The target is the intestinal-like fatty acid-binding protein from Endopterygota.

Target sequence: MTQNKFHVIKITLNTGTIEIVEAKSLEQHPEKLNVTSVEHYRLGQEMSSIVGTYQHERNENLDEYFKAVGVPYIARKMMSMTSPRLEISNDGDKWTIRTISMIRTVEIVFTPGEEYEEHMPSGVTLKNVTTMEGDSIVTHSVGPDNTKVVRKYDVTEDGLVLTMTHEKSGQVAKRYFKRIP

Starting minibinder: MFEEEKKKKKEERREMLKRFFKKAKRMIEELLEELESGDGIDGKERVDLEEMLKNLIPKYRELQEELKKK

Predicted complex (target, then binder):
Amino acid sequence: MTQNKFHVIKITLNTGTIEIVEAKSLEQHPEKLNVTSVEHYRLGQEMSSIVGTYQHERNENLDEYFKAVGVPYIARKMMSMTSPRLEISNDGDKWTIRTISMIRTVEIVFTPGEEYEEHMPSGVTLKNVTTMEGDSIVTHSVGPDNTKVVRKYDVTEDGLVLTMTHEKSGQVAKRYFKRIP
Amino acid sequence: MFEEEKKKKKEERREMLKRFFKKAKRMIEELLEELESGDGIDGKERVDLEEMLKNLIPKYRELQEELKKK
Repeated sequence: MTQNKFHVIKITLNTGTIEIVEAKSLEQHPEKLNVTSVEHYRLGQEMSSIVGTYQHERNENLDEYFKAVGVPYIARKMMSMTSPRLEISNDGDKWTIRTISMIRTVEIVFTPGEEYEEHMPSGVTLKNVTTMEGDSIVTHSVGPDNTKVVRKYDVTEDGLVLTMTHEKSGQVAKRYFKRIP
Repeated sequence: MFEEEKKKKKEERREMLKRFFKKAKRMIEELLEELESGDGIDGKERVDLEEMLKNLIPKYRELQEELKKK
């Protein structure tokens, strides 16, 4: 009685990387299994890599950044208590970034390289230009008092980092997000 | 067992809802406290805080109703 059996080894990582190893036997075919092609396809970057949905996990230097930008204390506290969902999507040459939290939903729509206005909850209007720089999204903003800020969205292995820079003060804040399905 | 996995997932979701409920409640309380104090809040800041409160109250009520379910 002889029977060929295949062993399937599935490895799921917390980062969302899935490695699937299929073998007739690990003993018989360890060198013939090549996960590289599966990893290239399954890293969650098979489309424009930054498109997706992300869940906020933590911040760095957020309070000092918003203080330098001029956000009042209570508003800064409310923002620090929220964990927004970030949605980045693309339809043709139009891009949408939505930030959804318990205190508000903010949406920007842009065509890369074209100036657009962003109407802040405070009533301030920013003049923005957003560009695609490799796998990153970079927004340069100018406020009514010539205040300049930069928002850079970078894909990471398991998510996204938003880096916010206030030119005049040099303050830099980061918001860390995990990719979700 | 399939049924055990469903029960664990439901419990995890319920704990998450409890955390969001407590956070929403705390945020509402702090906003009301600031708005009632009145000191140092300019008109633009007051409008912004009131908008946050307007968004939070429905979320708080929704979470409260979800937590009443078994």

All structures and binding outcomes here are computed predictions, not laboratory measurements.

What is the binding outcome of changing the binder's lysine 23 to glutamate, aspartate 48 to leucine and methionine 52 to tyrosine?

Prediction: An improvement. The pose shifts, and position 23 moves its hydrogen bond from the target's Met81 backbone to that of Ser83. Position 48 trades a salt bridge with target Arg104 for packing against Pro72, Ile74 and Ala75, a nonpolar patch suited to leucine. Binder Tyr52 keeps the target's Ala75 and Met78 while exchanging Ile103 for Ile74. No replacement can be credited alone, and all three enter the parent sequence, on which the next step builds.

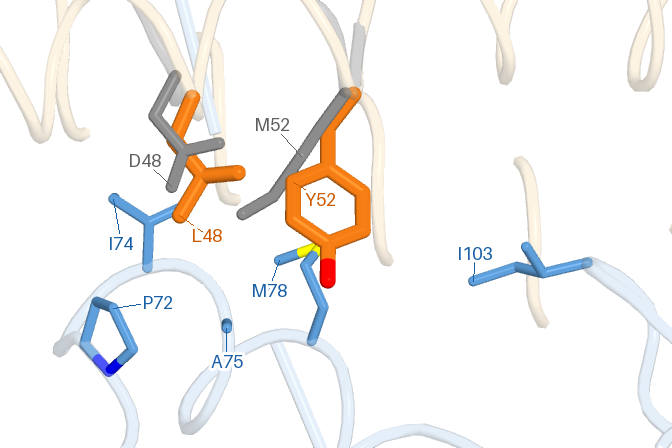
Methionine 52 to tyrosine and aspartate 48 to leucine, with old side chains gray, new ones orange, and target Pro72, Ile74, Ala75, Met78 and Ile103 blue. Here and below, any dashes link polar atoms that lie close in one sampled model; only those that persist from model to model count as bonds in the text.

Does binding rise after changing phenylalanine 20 to glutamine, glutamate 34 to lysine and leucine 53 to glutamine?

Prediction: No, it falls sharply. Binder Glu34 hydrogen-bonds to target Tyr73 and pairs with Lys77. In a shifted pose, its replacement touches only target Ile74, perhaps repelled by the like charge of Lys77. Binder Gln20 keeps target Met102 but loses Ser101, while position 53 stays off the interface.

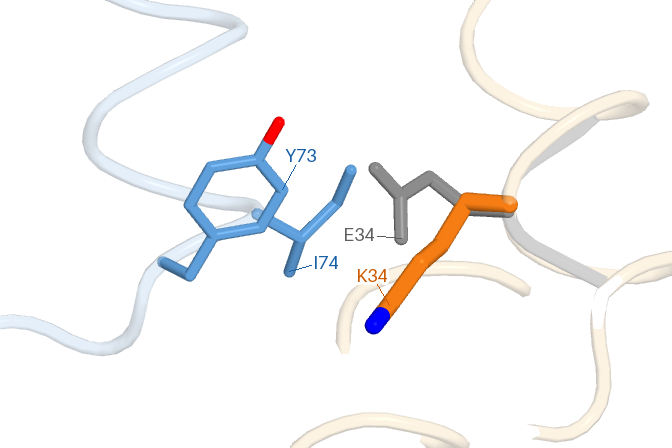
Glutamate 34 to lysine, beside target Tyr73 and Ile74.

What is the net effect of changing phenylalanine 20 to leucine, aspartate 42 to serine and glutamine 64 to lysine?

Prediction: Essentially none, so the parent sequence stays. The pose shifts, but binder Leu20 still rests against target Met102, suggesting that a smaller hydrophobic side chain can serve here. Positions 42 and 64 make no lasting target contact before or after.

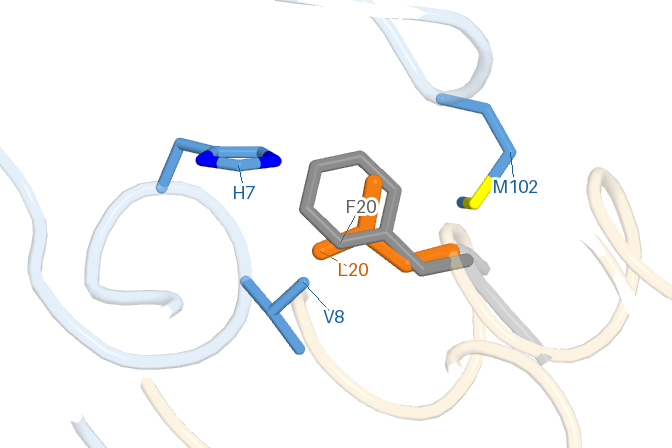
Phenylalanine 20 to leucine, with target His7, Val8 and Met102.

Does changing tyrosine 60 to phenylalanine and glutamine 64 to methionine compromise binding?

Prediction: Yes, severely. The variant cannot be placed reliably on the target. Neither original residue has a steady partner there, so the contacts do not explain the loss.

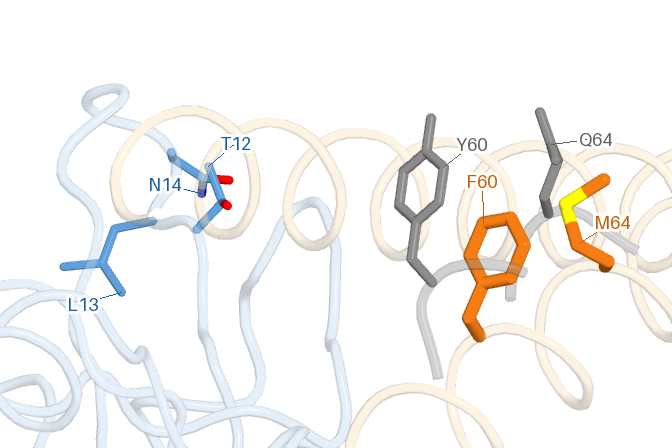
Tyrosine 60 to phenylalanine and glutamine 64 to methionine, with target Thr12, Leu13 and Asn14.

Plainly, does changing glutamate 45 to histidine and isoleucine 57 to glutamine help or harm binding?

Prediction: It harms it greatly, leaving no dependable pose. Binder Glu45 lies against target Pro72 and hydrogen-bonds to the backbone of Tyr73 and Ile74. A carboxylate suits neighbouring backbone NH groups, and histidine may not reproduce that fit. Binder Ile57 is off the interface, though its replacement could disturb the fold.

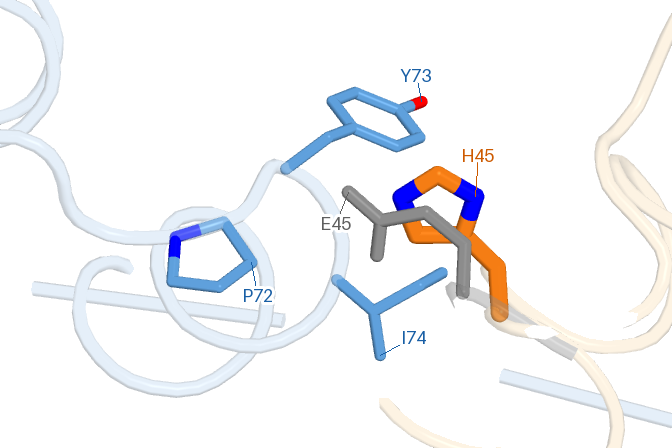
Glutamate 45 to histidine, beside target Pro72, Tyr73 and Ile74.

Does the variant with glutamate 23 to valine and leucine 35 to asparagine outperform the parent sequence?

Prediction: No, it underperforms badly, and its placement is uncertain. Valine's side chain cannot make the hydrogen bond that binder Glu23 offers the target's Ser83 backbone. Binder Leu35 has no steady target contact, but a polar residue there might weaken packing between the binder's helices.

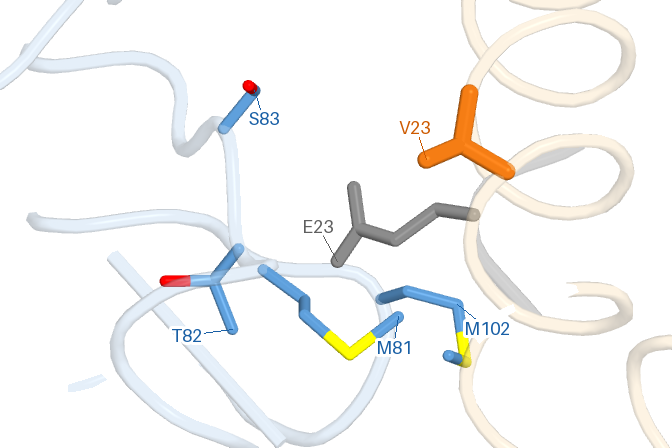
Glutamate 23 to valine, with target Met81, Thr82, Ser83 and Met102.

What happens to binding on changing leucine 35 to methionine and tyrosine 52 to phenylalanine?

Prediction: A large reduction, with no trustworthy pose. Binder Tyr52 sits against target Ile74, Ala75 and Met78. Phenylalanine retains the ring, and no hydrogen bond to the target is seen for the lost hydroxyl, so the contacts offer no clear reason.

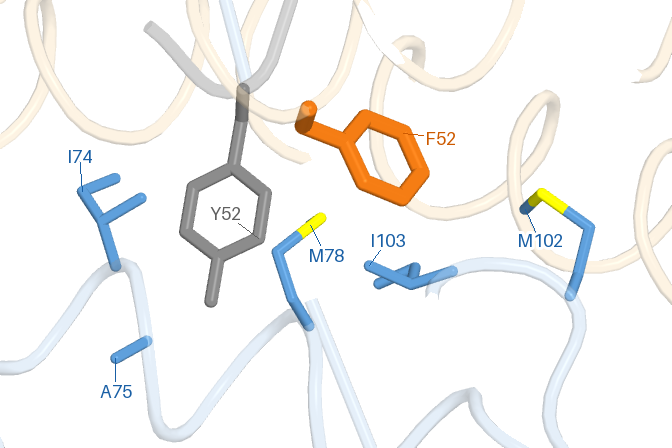
Tyrosine 52 to phenylalanine, with target Ile74, Ala75 and Met78.

Does binding rise after changing alanine 24 to tryptophan, leucine 31 to isoleucine and lysine 59 to phenylalanine?

Prediction: No, it falls steeply, and the new contacts cannot be assigned. In the parent sequence, Ala24 and Lys59 touch target Met102, while binder Leu31 meets target Ile74 and Met78. Tryptophan may overfill alanine's space, but this step cannot separate the three replacements.

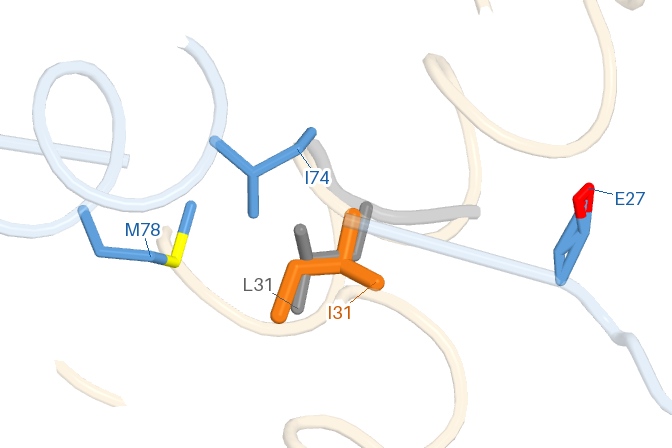
Leucine 31 to isoleucine, with target Glu27, Ile74 and Met78.

What is the net effect of changing phenylalanine 21 to histidine and lysine 59 to arginine?

Prediction: No real change, and neither is kept. Binder Arg59, long and positive like lysine, preserves the packing against target Met102 and adds a hydrogen bond to its backbone, without evident benefit. Position 21 remains outside the interface.

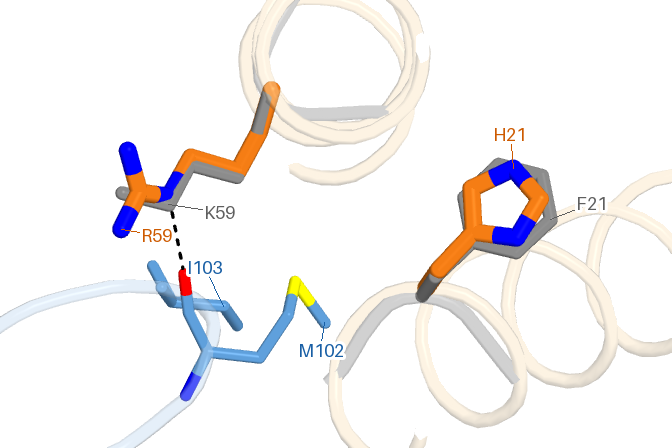
Lysine 59 to arginine and phenylalanine 21 to histidine, with target Met102 and Ile103.

Is binding compromised by changing leucine 35 to methionine, tyrosine 52 to phenylalanine and isoleucine 57 to valine?

Prediction: Yes, heavily. Shortening binder Ile57, which has no regular target partner, does not rescue the pair tried earlier. Again the pose is unresolved.

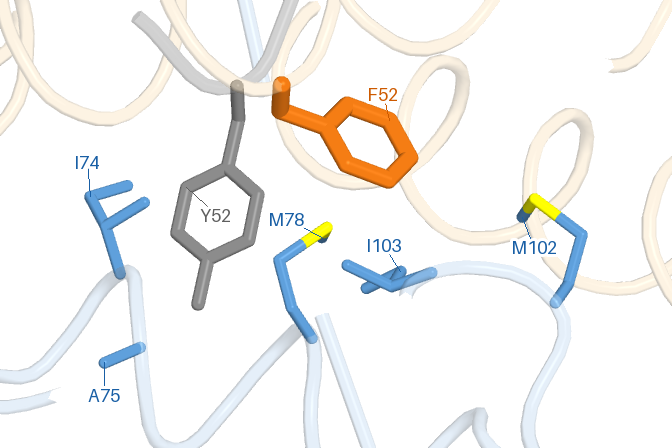
Tyrosine 52 to phenylalanine, near target Ile74, Ala75, Met78 and Ile103.

Does it help or harm binding to change methionine 16 to tyrosine, methionine 27 to tryptophan and leucine 35 to aspartate?

Prediction: It harms it greatly. The binder's flexible Met27 nestles among target Met78, Met81, Thr82, Met102 and Ile103. In a different pose, tryptophan loses the last three and reaches the target's Tyr73, Ile74 and Lys77, while binder Tyr16 meets target Met102. The bulky ring may force this move, though a charge at position 35 could also unsettle the binder.

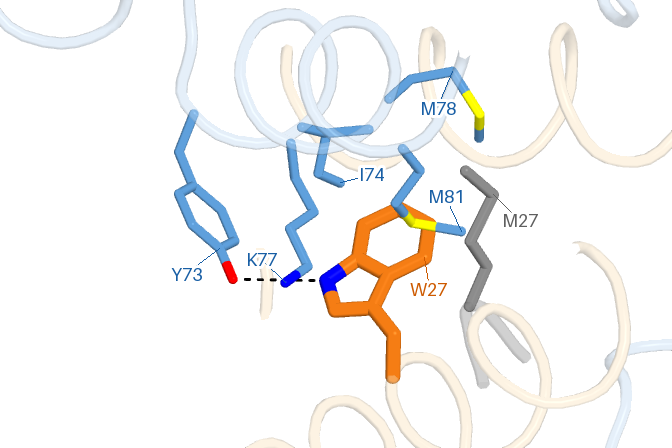
Methionine 27 to tryptophan, with target Tyr73, Ile74, Lys77, Met78 and Met81.

Does the variant with methionine 16 to glutamate and leucine 49 to alanine outperform the parent sequence?

Prediction: Yes, it does. Binder Met16 only grazes target Arg85, whereas glutamate forms a salt bridge with it. Binder Ala49 keeps leucine's contact with target Ile74 using less bulk. The binder's Glu34, Tyr52 and Leu63 also gain contacts with target Ile74, Ile103 and Met102, respectively. Charge pairing, closer seating or both may contribute, and this variant becomes the parent sequence.

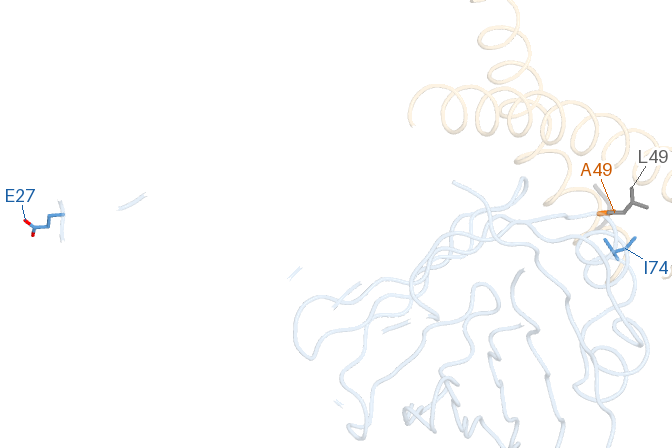
Leucine 49 to alanine, with target Glu27 and Ile74.

What is the binding outcome of changing phenylalanine 20 to leucine and glycine 40 to arginine?

Prediction: No meaningful shift, so the parent sequence stands. Binder Leu20 keeps target Met102 but loses Ile100 and Ser101, and position 40 stays out of contact. The salt bridge to target Arg85 and a hydrogen bond to Gln55 also disappear, perhaps offset by new hydrogen bonds to the target's backbone at Met81 and Met102.

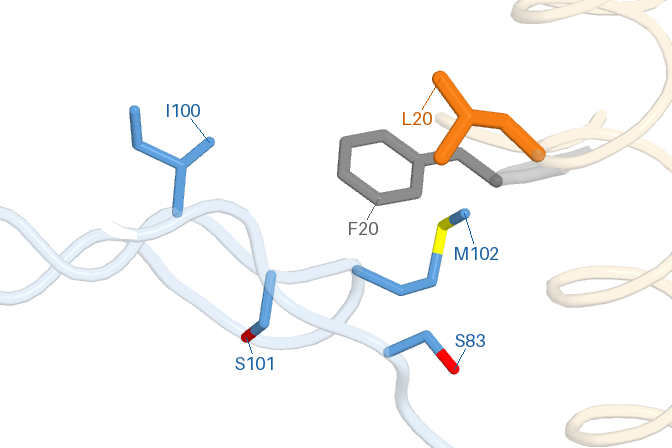
Phenylalanine 20 to leucine, with target Ile100, Ser101 and Met102.

Does binding rise after changing methionine 27 to tyrosine, leucine 48 to valine and lysine 59 to methionine?

Prediction: No, it drops far, and no reliable pose emerges. A rigid ring may again fit poorly at position 27. However, valine also shortens the reach toward target Pro72 and Ile74, and methionine cannot supply lysine's hydrogen bond to the target's Ile103 backbone.

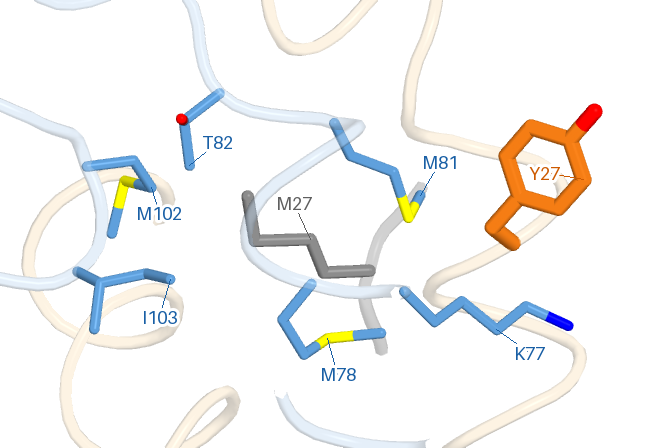
Methionine 27 to tyrosine, among target Met78, Met81, Thr82, Met102 and Ile103.

What is the net effect of changing phenylalanine 20 to leucine, leucine 35 to methionine and glutamate 51 to lysine?

Prediction: Binding is about the same, and nothing is carried forward. Binder Leu20 again holds target Met102, while positions 35 and 51 lie off the interface. Since methionine at 35 is tolerated here, tyrosine 52 to phenylalanine is the likelier cause of their earlier joint losses, although the surrounding sequence differs.

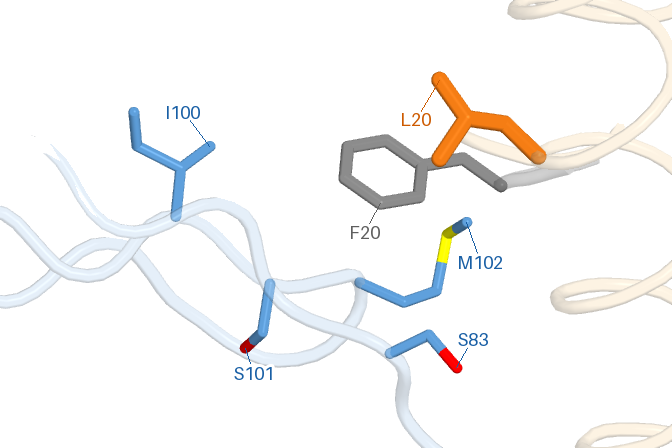
Phenylalanine 20 to leucine, beside target Ser83, Ile100, Ser101 and Met102.

The best design combines lysine 23 to glutamate, aspartate 48 to leucine and methionine 52 to tyrosine with methionine 16 to glutamate and leucine 49 to alanine. It is predicted to bind far better than the start, through a confidently modelled interface.

Final sequence: MFEEEKKKKKEERREELKRFFKEAKRMIEELLEELESGDGIDGKERVLAEEYLKNLIPKYRELQEELKKK

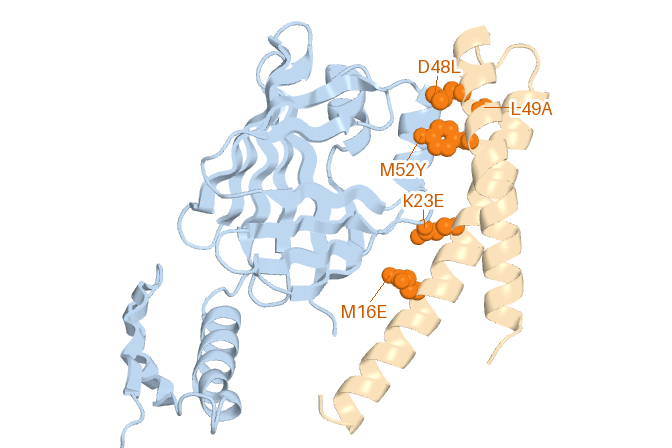
The final complex, with the target pale blue, the binder pale orange and side chains that differ from the start as orange spheres.

What, then, does this target want? The predictions favor a hydrophobic centre: the binder's Leu31, Leu48, small Ala49 and Tyr52 around target Ile74, flexible binder Met27 between target Met78 and Met102, and phenylalanine or leucine at binder position 20 against that same Met102. Around it they favor glutamates, with binder positions 23 and 45 bonding to the target's backbone, 30 and 34 pairing with its Lys77, and 16 with its Arg85, though that last bridge appears dispensable.

Because the replacements come in groups, the warnings are inferences. The predictions disfavor large rings at binder positions 24 and 27, lysine at 34, phenylalanine at 52, and loss of glutamate at 23 or 45. They also suggest keeping positions 35, 53 and 57 hydrophobic, even though these make no steady contact with the target.